# Binding the strand edge of a DAC domain

An exposed β-strand offers backbone hydrogen bonds that water already satisfies, so a binder must find some further advantage among the surrounding side chains. Here the strand belongs to a DAC domain-containing protein from Gammaproteobacteria, and its partner is a 66-residue minibinder.

Target sequence: MLDQLKELAMRQDDFRDLLYEVWSKSSSGFSGIGIVVCEDAAVLPIVDLRDTSPVIDGGLIETLSSLSSDRSKYHDGFHILNKKGELIHVAQYFSPPIVKEAHFDRSRLVGGRFVVALFGSSISGVDMTGIVSDGHGLSIFKGGKEVYFEGRS

Starting binder: PIIETTPITHRGKNFIVTRTTEDNGDRKVHVITADGKREASANFFAYESDAAVEEAIQDAIDRVAA

Structure prediction before any mutation:
């Protein structure tokens, strides 16, 4: 039984659907969201932004939507999921090393969250990263590449 | 890079599909509605299959058409 849960690792399409649901269920106060999906958070270049942790008493989508409100003190930074899709860290300052060979279209006016997610996707032990905001849309990154984008413009 | 742009009509809605093959063999697909209001794209490493790329085009059409 427990070994079957290891085979339910979050796929790219599952992550896309999660990000989209968080986006679609967010209120007018949506500040955007950044998420890292990783194997082992202990090796990530992260630091807590807050000295407290939120109370998590709902499902993942509802939790992430609530955290993404501009009224939440946990809306900044990146949230960390393990490969099973479990939320293990909230509101992290995520400072990946610069990846000069990372692929993105510089003619797009991208912000810092985009660049951090892109560079962060190249870290050994990071499966994928993702961002959502009203101004940008939804993006997923793997291996220093924007593997998926969905926008409303 | 090799760039191919194709207009497509799907269930009465008009889309523009762009396929890009980079010099290193990496590929990109991009679908946008004719009114420019919705779009989706995906990038692929050179080793990924043609079937994955074509499936992504259909998926992108379905997502932006909804």
């Amino acid at each position: 039984m427990l070994d079957q849960l290891k085979e339910l690792a979050m796929r790219q399409d599952d992550f896309r659907d999660l990000l989209y649901e968080v986006w679609s269920k967010s209120s007018s106060g949506f500040s955007g969201i950044g998420i890292v999906v990783c194997e082992d958070a202990a090796v990530l270049p992260i630091v807590d932004l807050r000295d407290t942790s939120p109370v998590i008493d709902g499902g993942l989508i509802e939790t992430l939507s609530s955290l993404s409100s501009d009224r939440s003190k946990y809306h900044d930074g990146f949230h960390i999921l393990n490969k099973k899709g479990e939320l293990i860290h909230v509101a992290q300052y995520f400072s990946p090393p610069i990846v000069k060979e990372a692929h993105f279209d510089r003619s797009r006016l991208v912000g810092g969250r985009f660049v951090v997610a892109l560079f962060g996707s190249s870290i050994s032990g990071v499966d994928m990263t993702g961002i959502v905001s009203d101004g940008h849309g939804l993006s997923i990154f793997k291996g220093g590449k924007e593997v998926y984008f969905e926008g409303r413009s | 890079p090799i760039i191919e742009t194709t207009p497509i009509t799907h269930r009465g809605k008009n889309f523009i599909v762009t396929r890009t093959t980079e010099d290193n063999g990496d590929r990109k697909v991009h679908v946008i509605t004719a009114d420019g209001k919705r779009e989706a794209s995906a990038n692929f490493f050179a080793y990924e299959s043609d079937a994955a790329v074509e499936e992504a085009i259909q998926d992108a059409i379905d997502r932006v058409a909804a």

All structures and outcomes below are computed predictions, and none has been measured.

The binder's fourth strand pairs with the target's backbone at Val147, Phe149 and Gly151, while its helix reaches target Arg16 and Asp17. Each step starts from the best design so far and is compared with it. Substituted residues always belong to the binder, and those numbered above 100 to the target.

## Step 1

Binder Lys37 hydrogen-bonds through its backbone to Ser153, Ala40 rests on Glu150, and Asn43 contacts Lys145, Glu146 and Val147. Do tryptophan in place of Lys37, valine in place of Ala40 and aspartate in place of Asn43 weaken binding?

Yes, predicted binding is far weaker, so the starting design stays. No reliable bound arrangement emerges, and no single substitution can be blamed.

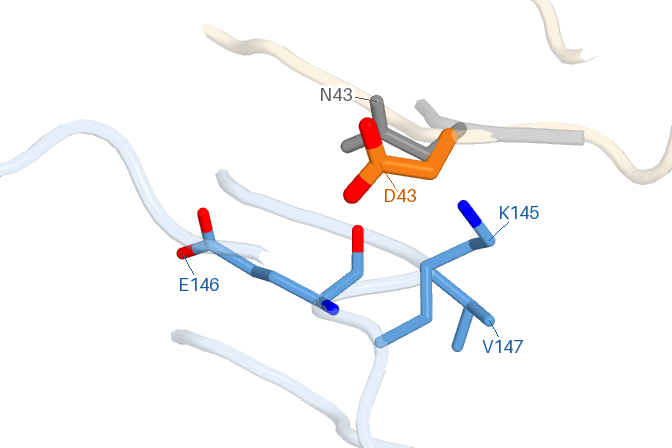
Aspartate in place of Asn43, overlaid on the earlier pose, with the old side chain gray, the new one orange and target Lys145, Glu146 and Val147 blue. Dashes in these pictures mark polar contacts in a single prediction; a bond that most other predictions lack is treated as absent in the text.

## Step 2

Binder Ala42 only grazes Val147 and Tyr148. Does serine in its place favour binding or disfavour it?

The prediction favours it, and Ser42 is carried forward. Serine touches the same residues just as lightly, so the contacts do not explain the gain.

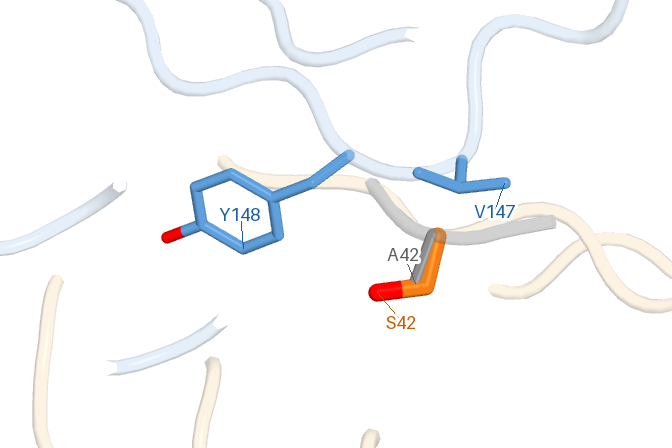
Serine in place of Ala42, beside target Val147 and Tyr148.

## Step 3

Phe45, in a binder loop, lies against Lys145. With aspartate in its place, is the binder stronger or weaker?

Neither: modelled binding is about equal, and Phe45 stays. Aspartate forms a salt bridge with Lys145, which may compensate for the lost packing.

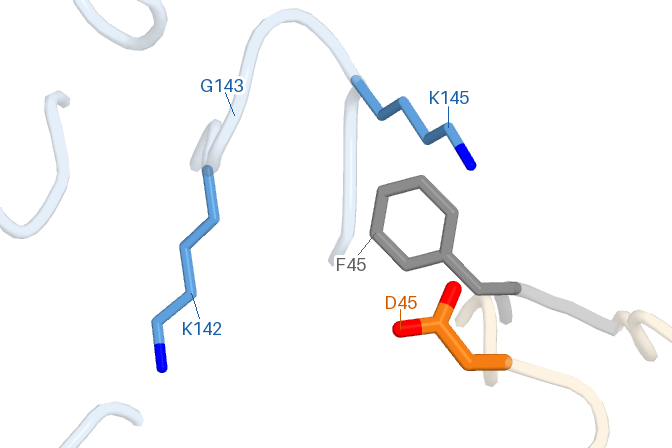
Aspartate in place of Phe45, with target Lys142, Gly143 and Lys145.

## Step 4

Binder Ala40 touches Glu150 and Phe45 touches Lys145, while Ile57 in the helix has no lasting target contact. Do isoleucine in place of Ala40, tryptophan in place of Phe45 and leucine in place of Ile57 make a weaker binder?

No, it is predicted to be stronger, and all three are kept. Ile40 reaches Tyr148 as well as Glu150, Trp45 spreads across Lys142, Gly143, Lys145 and Val147, and binder Arg63 gains a hydrogen bond to Tyr148. Broader packing probably helps, though the credit cannot be divided.

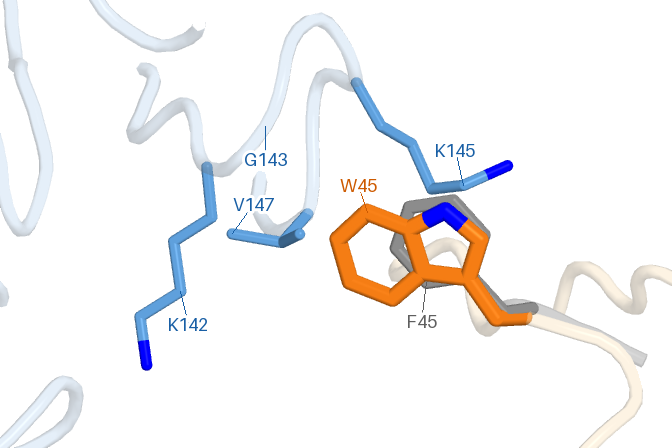
Tryptophan in place of Phe45, with target Lys142, Gly143, Lys145 and Val147.

## Step 5

Arg38, on the binder's pairing strand, forms a salt bridge with Glu150. Does serine in its place help or hinder binding?

It hinders predicted binding greatly, and Arg38 stays. The complex cannot be modelled with confidence. Serine is short and uncharged, so the lost salt bridge is a likely cause.

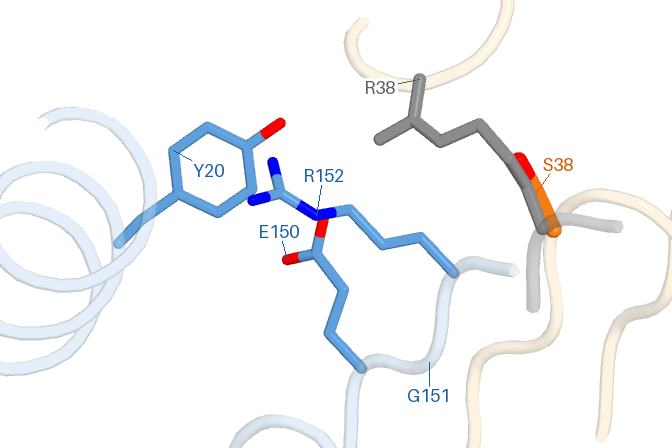
Serine in place of Arg38, overlaid on the earlier pose near target Tyr20, Glu150 and Arg152.

## Step 6

Binder Ile40 sits against Tyr148 and Glu150. Is the variant with tryptophan in its place a stronger binder or a weaker one?

A far weaker one in the model, so Ile40 stays. Tryptophan touches Tyr148 but loses Glu150. Binder Arg63 also stops packing against Glu150, and the backbone pairing of binder Asn43 shifts from Val147 to Glu146. The large ring probably crowds the interface.

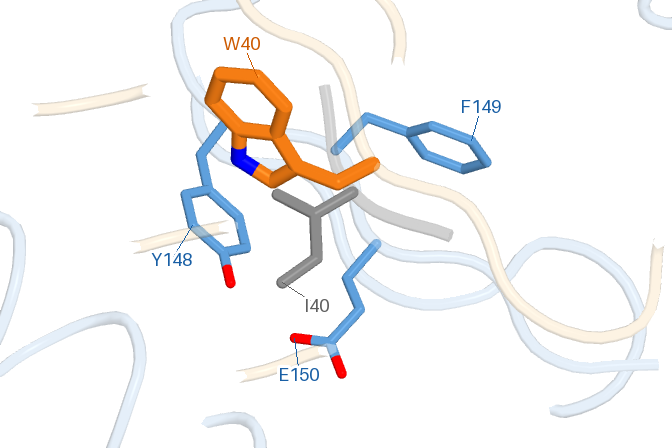
Tryptophan in place of Ile40, with target Tyr148, Phe149 and Glu150.

## Step 7

Binder Pro1 has no regular target contact, Asp26 forms a salt bridge with Lys145, and Asn43 contacts Lys145, Glu146 and Val147. Do methionine in place of Pro1, glutamate in place of Asp26 and tyrosine in place of Asn43 weaken binding?

Yes, computed binding is weaker, and none is kept. Glu26 preserves the salt bridge, while Tyr43 exchanges a hydrogen bond to the Glu146 backbone for one to Lys145. These contacts single out no cause.

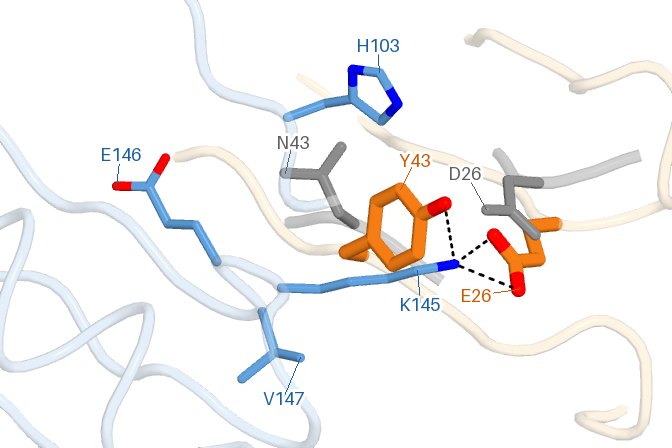
Tyrosine in place of Asn43 and glutamate in place of Asp26, with target His103, Lys145, Glu146 and Val147.

## Step 8

Does valine in place of Ile40, against Tyr148 and Glu150, favour binding or disfavour it?

Neither, the prediction suggests, and Ile40 remains. Valine keeps both contacts, so a smaller β-branched side chain seems sufficient. It also becomes a less likely culprit in step 1.

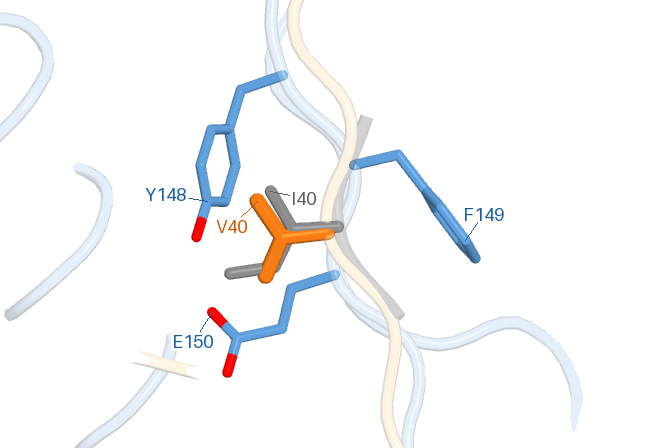
Valine in place of Ile40, with target Tyr148, Phe149 and Glu150.

## Step 9

Binder Lys37 pairs with Ser153, and Trp45 covers the patch around Lys145. Arg63, in the binder's helix, forms salt bridges with target Asp17 and Glu150, hydrogen-bonds to Tyr148 and leans on target Arg16. With threonine in place of Lys37, tyrosine in place of Trp45 and glutamine in place of Arg63, is binding stronger or weaker?

It is predicted to be far weaker, and all three are dropped. Thr37 keeps the backbone bond. Tyr45 hydrogen-bonds to the Lys142 and Gly143 backbone but packs only against Lys145, and Gln63 retains only the Tyr148 bond. Lost salt bridges and reduced packing may both contribute.

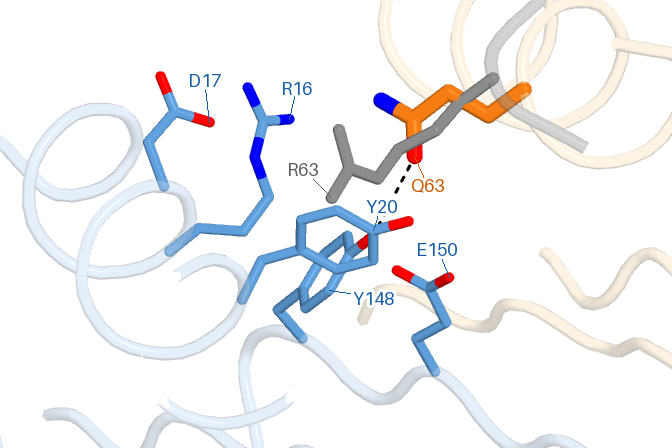
Glutamine in place of Arg63, with target Arg16, Asp17, Tyr148 and Glu150.

## Step 10

Binder Asp26 pairs its charge with Lys145, Glu39 lies along Phe149 and Gly151, and Arg63 bridges target Asp17 and Glu150. Do glutamate in place of Asp26, glutamine in place of Glu39 and isoleucine in place of Arg63 make a weaker binder?

Yes, weaker by prediction, and none is kept. Glu26 and Gln39 preserve their predecessors' contacts, whereas Ile63 merely brushes the target. Losing the arginine is the likeliest cause, though it is not isolated.

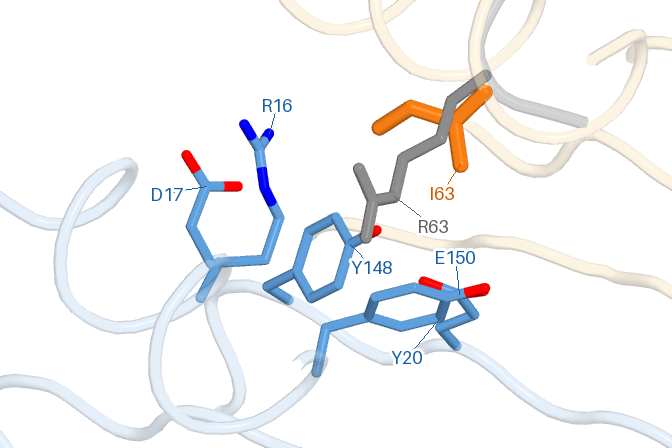
Isoleucine in place of Arg63, with target Arg16, Asp17, Tyr148 and Glu150.

## Step 11

Binder Arg63 links target Asp17 in a helix to Tyr148 and Glu150 on the strand. Does proline in its place favour binding or disfavour it?

It strongly disfavours modelled binding, and Arg63 stays. Proline holds no lasting target contact. It also lacks a backbone NH and may distort the helix, so the cost could go beyond the missing charge.

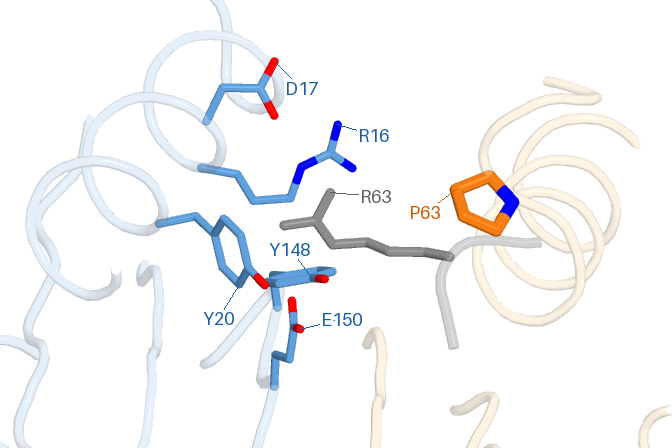
Proline in place of Arg63, with target Arg16, Asp17, Tyr148 and Glu150.

## Step 12

Binder Ile40 meets Tyr148 and Glu150. Which better describes the variant with glutamate in its place, stronger or weaker?

Far weaker in prediction, so Ile40 stays. No dependable pose is found. A carboxylate here would plausibly repel Glu150 and be costly to remove from water.

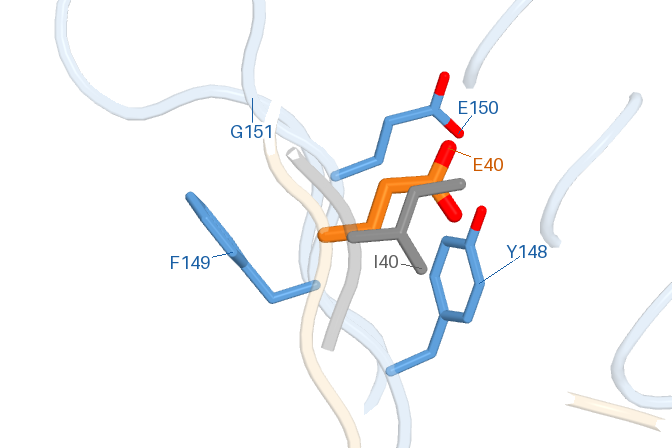
Glutamate in place of Ile40, overlaid on the earlier pose near target Tyr148 and Glu150.

## Step 13

Binder Asn43 touches Lys145 and hydrogen-bonds to Glu146 and Val147, while helix residues Ala51 and Asp62 have no persistent target contact. Does glutamate in place of each of Asn43, Ala51 and Asp62 weaken binding?

No, expected binding is about unchanged, and the best design so far stands. Glu43 lies against Lys145 and the like-charged Glu146, without the former hydrogen bonds. The contacts do not explain why this is tolerated.

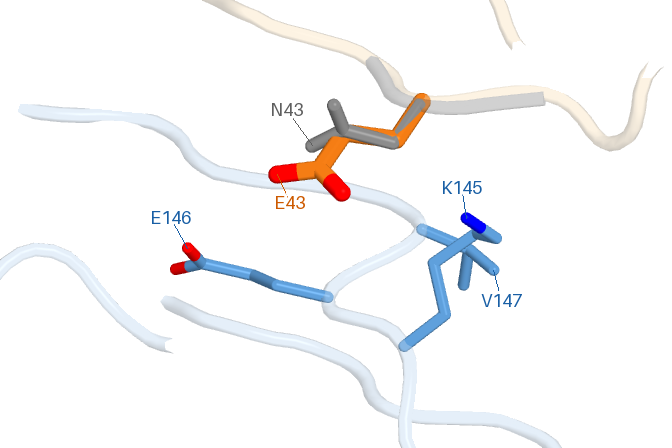
Glutamate in place of Asn43, with target Lys145, Glu146 and Val147.

## Step 14

Binder Lys37, Glu39 and Asn43 pair through their backbones with Ser153, Gly151 and Val147 respectively. Do asparagine in place of Lys37, threonine in place of Glu39 and lysine in place of Asn43 help or hinder binding?

They hinder it in the model, and none is kept. Those pairings survive and Asn37 adds a bond to Ser153, but Lys43 loses the hydrogen bond to Glu146 and binder Trp45 leaves Gly143. Positive charge beside Lys145 may contribute to the decline.

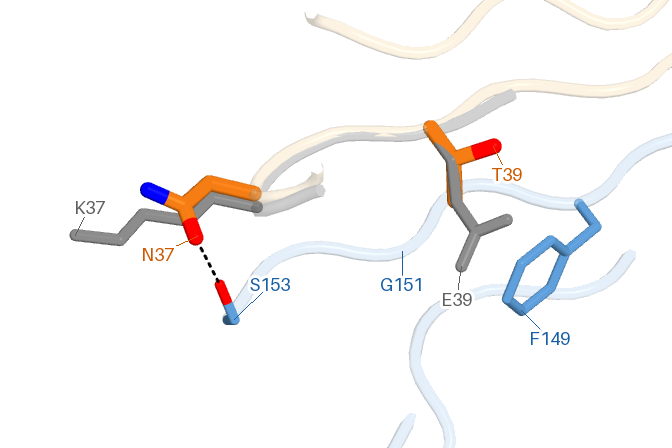
Threonine in place of Glu39 and asparagine in place of Lys37, with target Phe149, Gly151 and Ser153.

## Step 15

Phe44, on the binder's pairing strand, only skims Lys145. With valine in its place, is the binder stronger or weaker?

Neither: it is predicted to bind about equally, and Phe44 remains. Valine makes no consistent target contact and nearby contacts rearrange, suggesting that the ring contributes little directly.

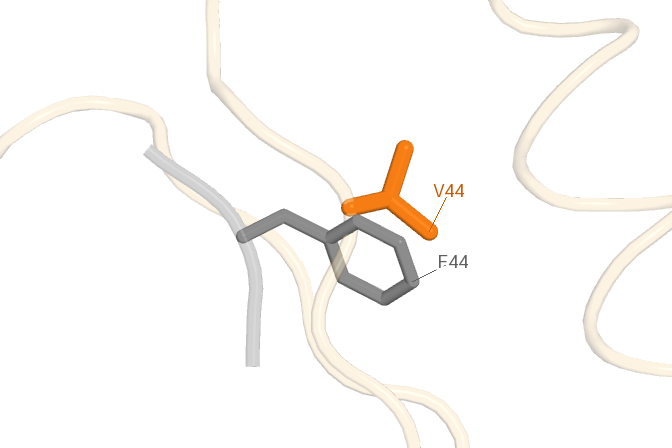
Valine in place of Phe44, with no target residue close enough to draw.

## Step 16

Binder Arg38 forms its salt bridge with Glu150, Ile40 rests on Tyr148 and Glu150, and Phe44 grazes Lys145. Do tyrosine in place of Arg38, tryptophan in place of Ile40 and methionine in place of Phe44 weaken binding?

Yes, predicted binding falls sharply, and none is kept. Tyr38 lies against Arg152 with no salt bridge, Trp40 packs against and hydrogen-bonds to Tyr148 and Glu150, and Met44 remains peripheral. Steps 5 and 6 suggest that either the missing arginine or the bulky tryptophan could account for the fall.

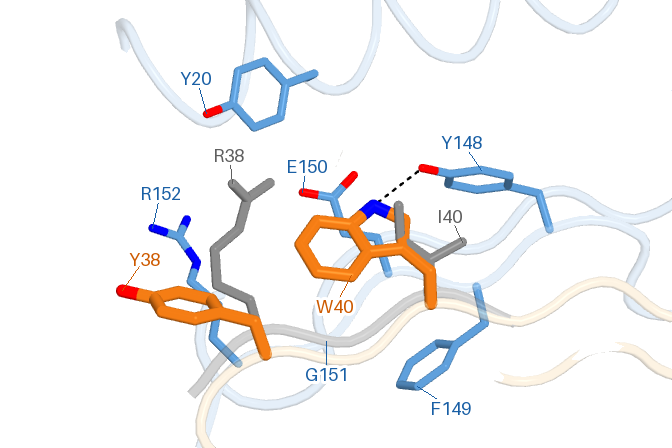
Tryptophan in place of Ile40 and tyrosine in place of Arg38, with target Tyr148, Glu150 and Arg152.

## What this target wants

The best design overall comes from step 4. It carries Ile40, Ser42, Trp45 and Leu57, and is predicted to bind far better than the start, with a confidently modelled interface.

Final binder: PIIETTPITHRGKNFIVTRTTEDNGDRKVHVITADGKREISSNFWAYESDAAVEEALQDAIDRVAA

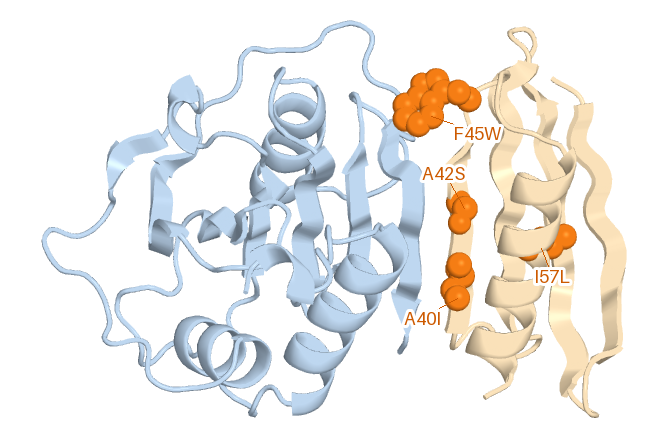
The final complex, with the target pale blue, the binder pale orange and side chains that differ from the start as orange spheres.

The predictions favour a binder that pairs its backbone with the target's strand edge through positions 37, 39, 41 and 43. They favour arginine at binder positions 38 and 63, both meeting Glu150 and the latter also reaching target Asp17. Position 40 suits a medium, branched hydrophobic residue, isoleucine or valine, against Tyr148 and Glu150.

Serine is preferred to alanine at 42, for reasons the contacts leave open. Tryptophan at 45 covers the patch around Lys145 most broadly, although its benefit is never isolated. No variant that replaces Asn43 improves predicted binding, but each carries other substitutions too.

Above all, the predictions argue against giving up either arginine, putting proline at 63, or placing tryptophan or a negative charge at 40.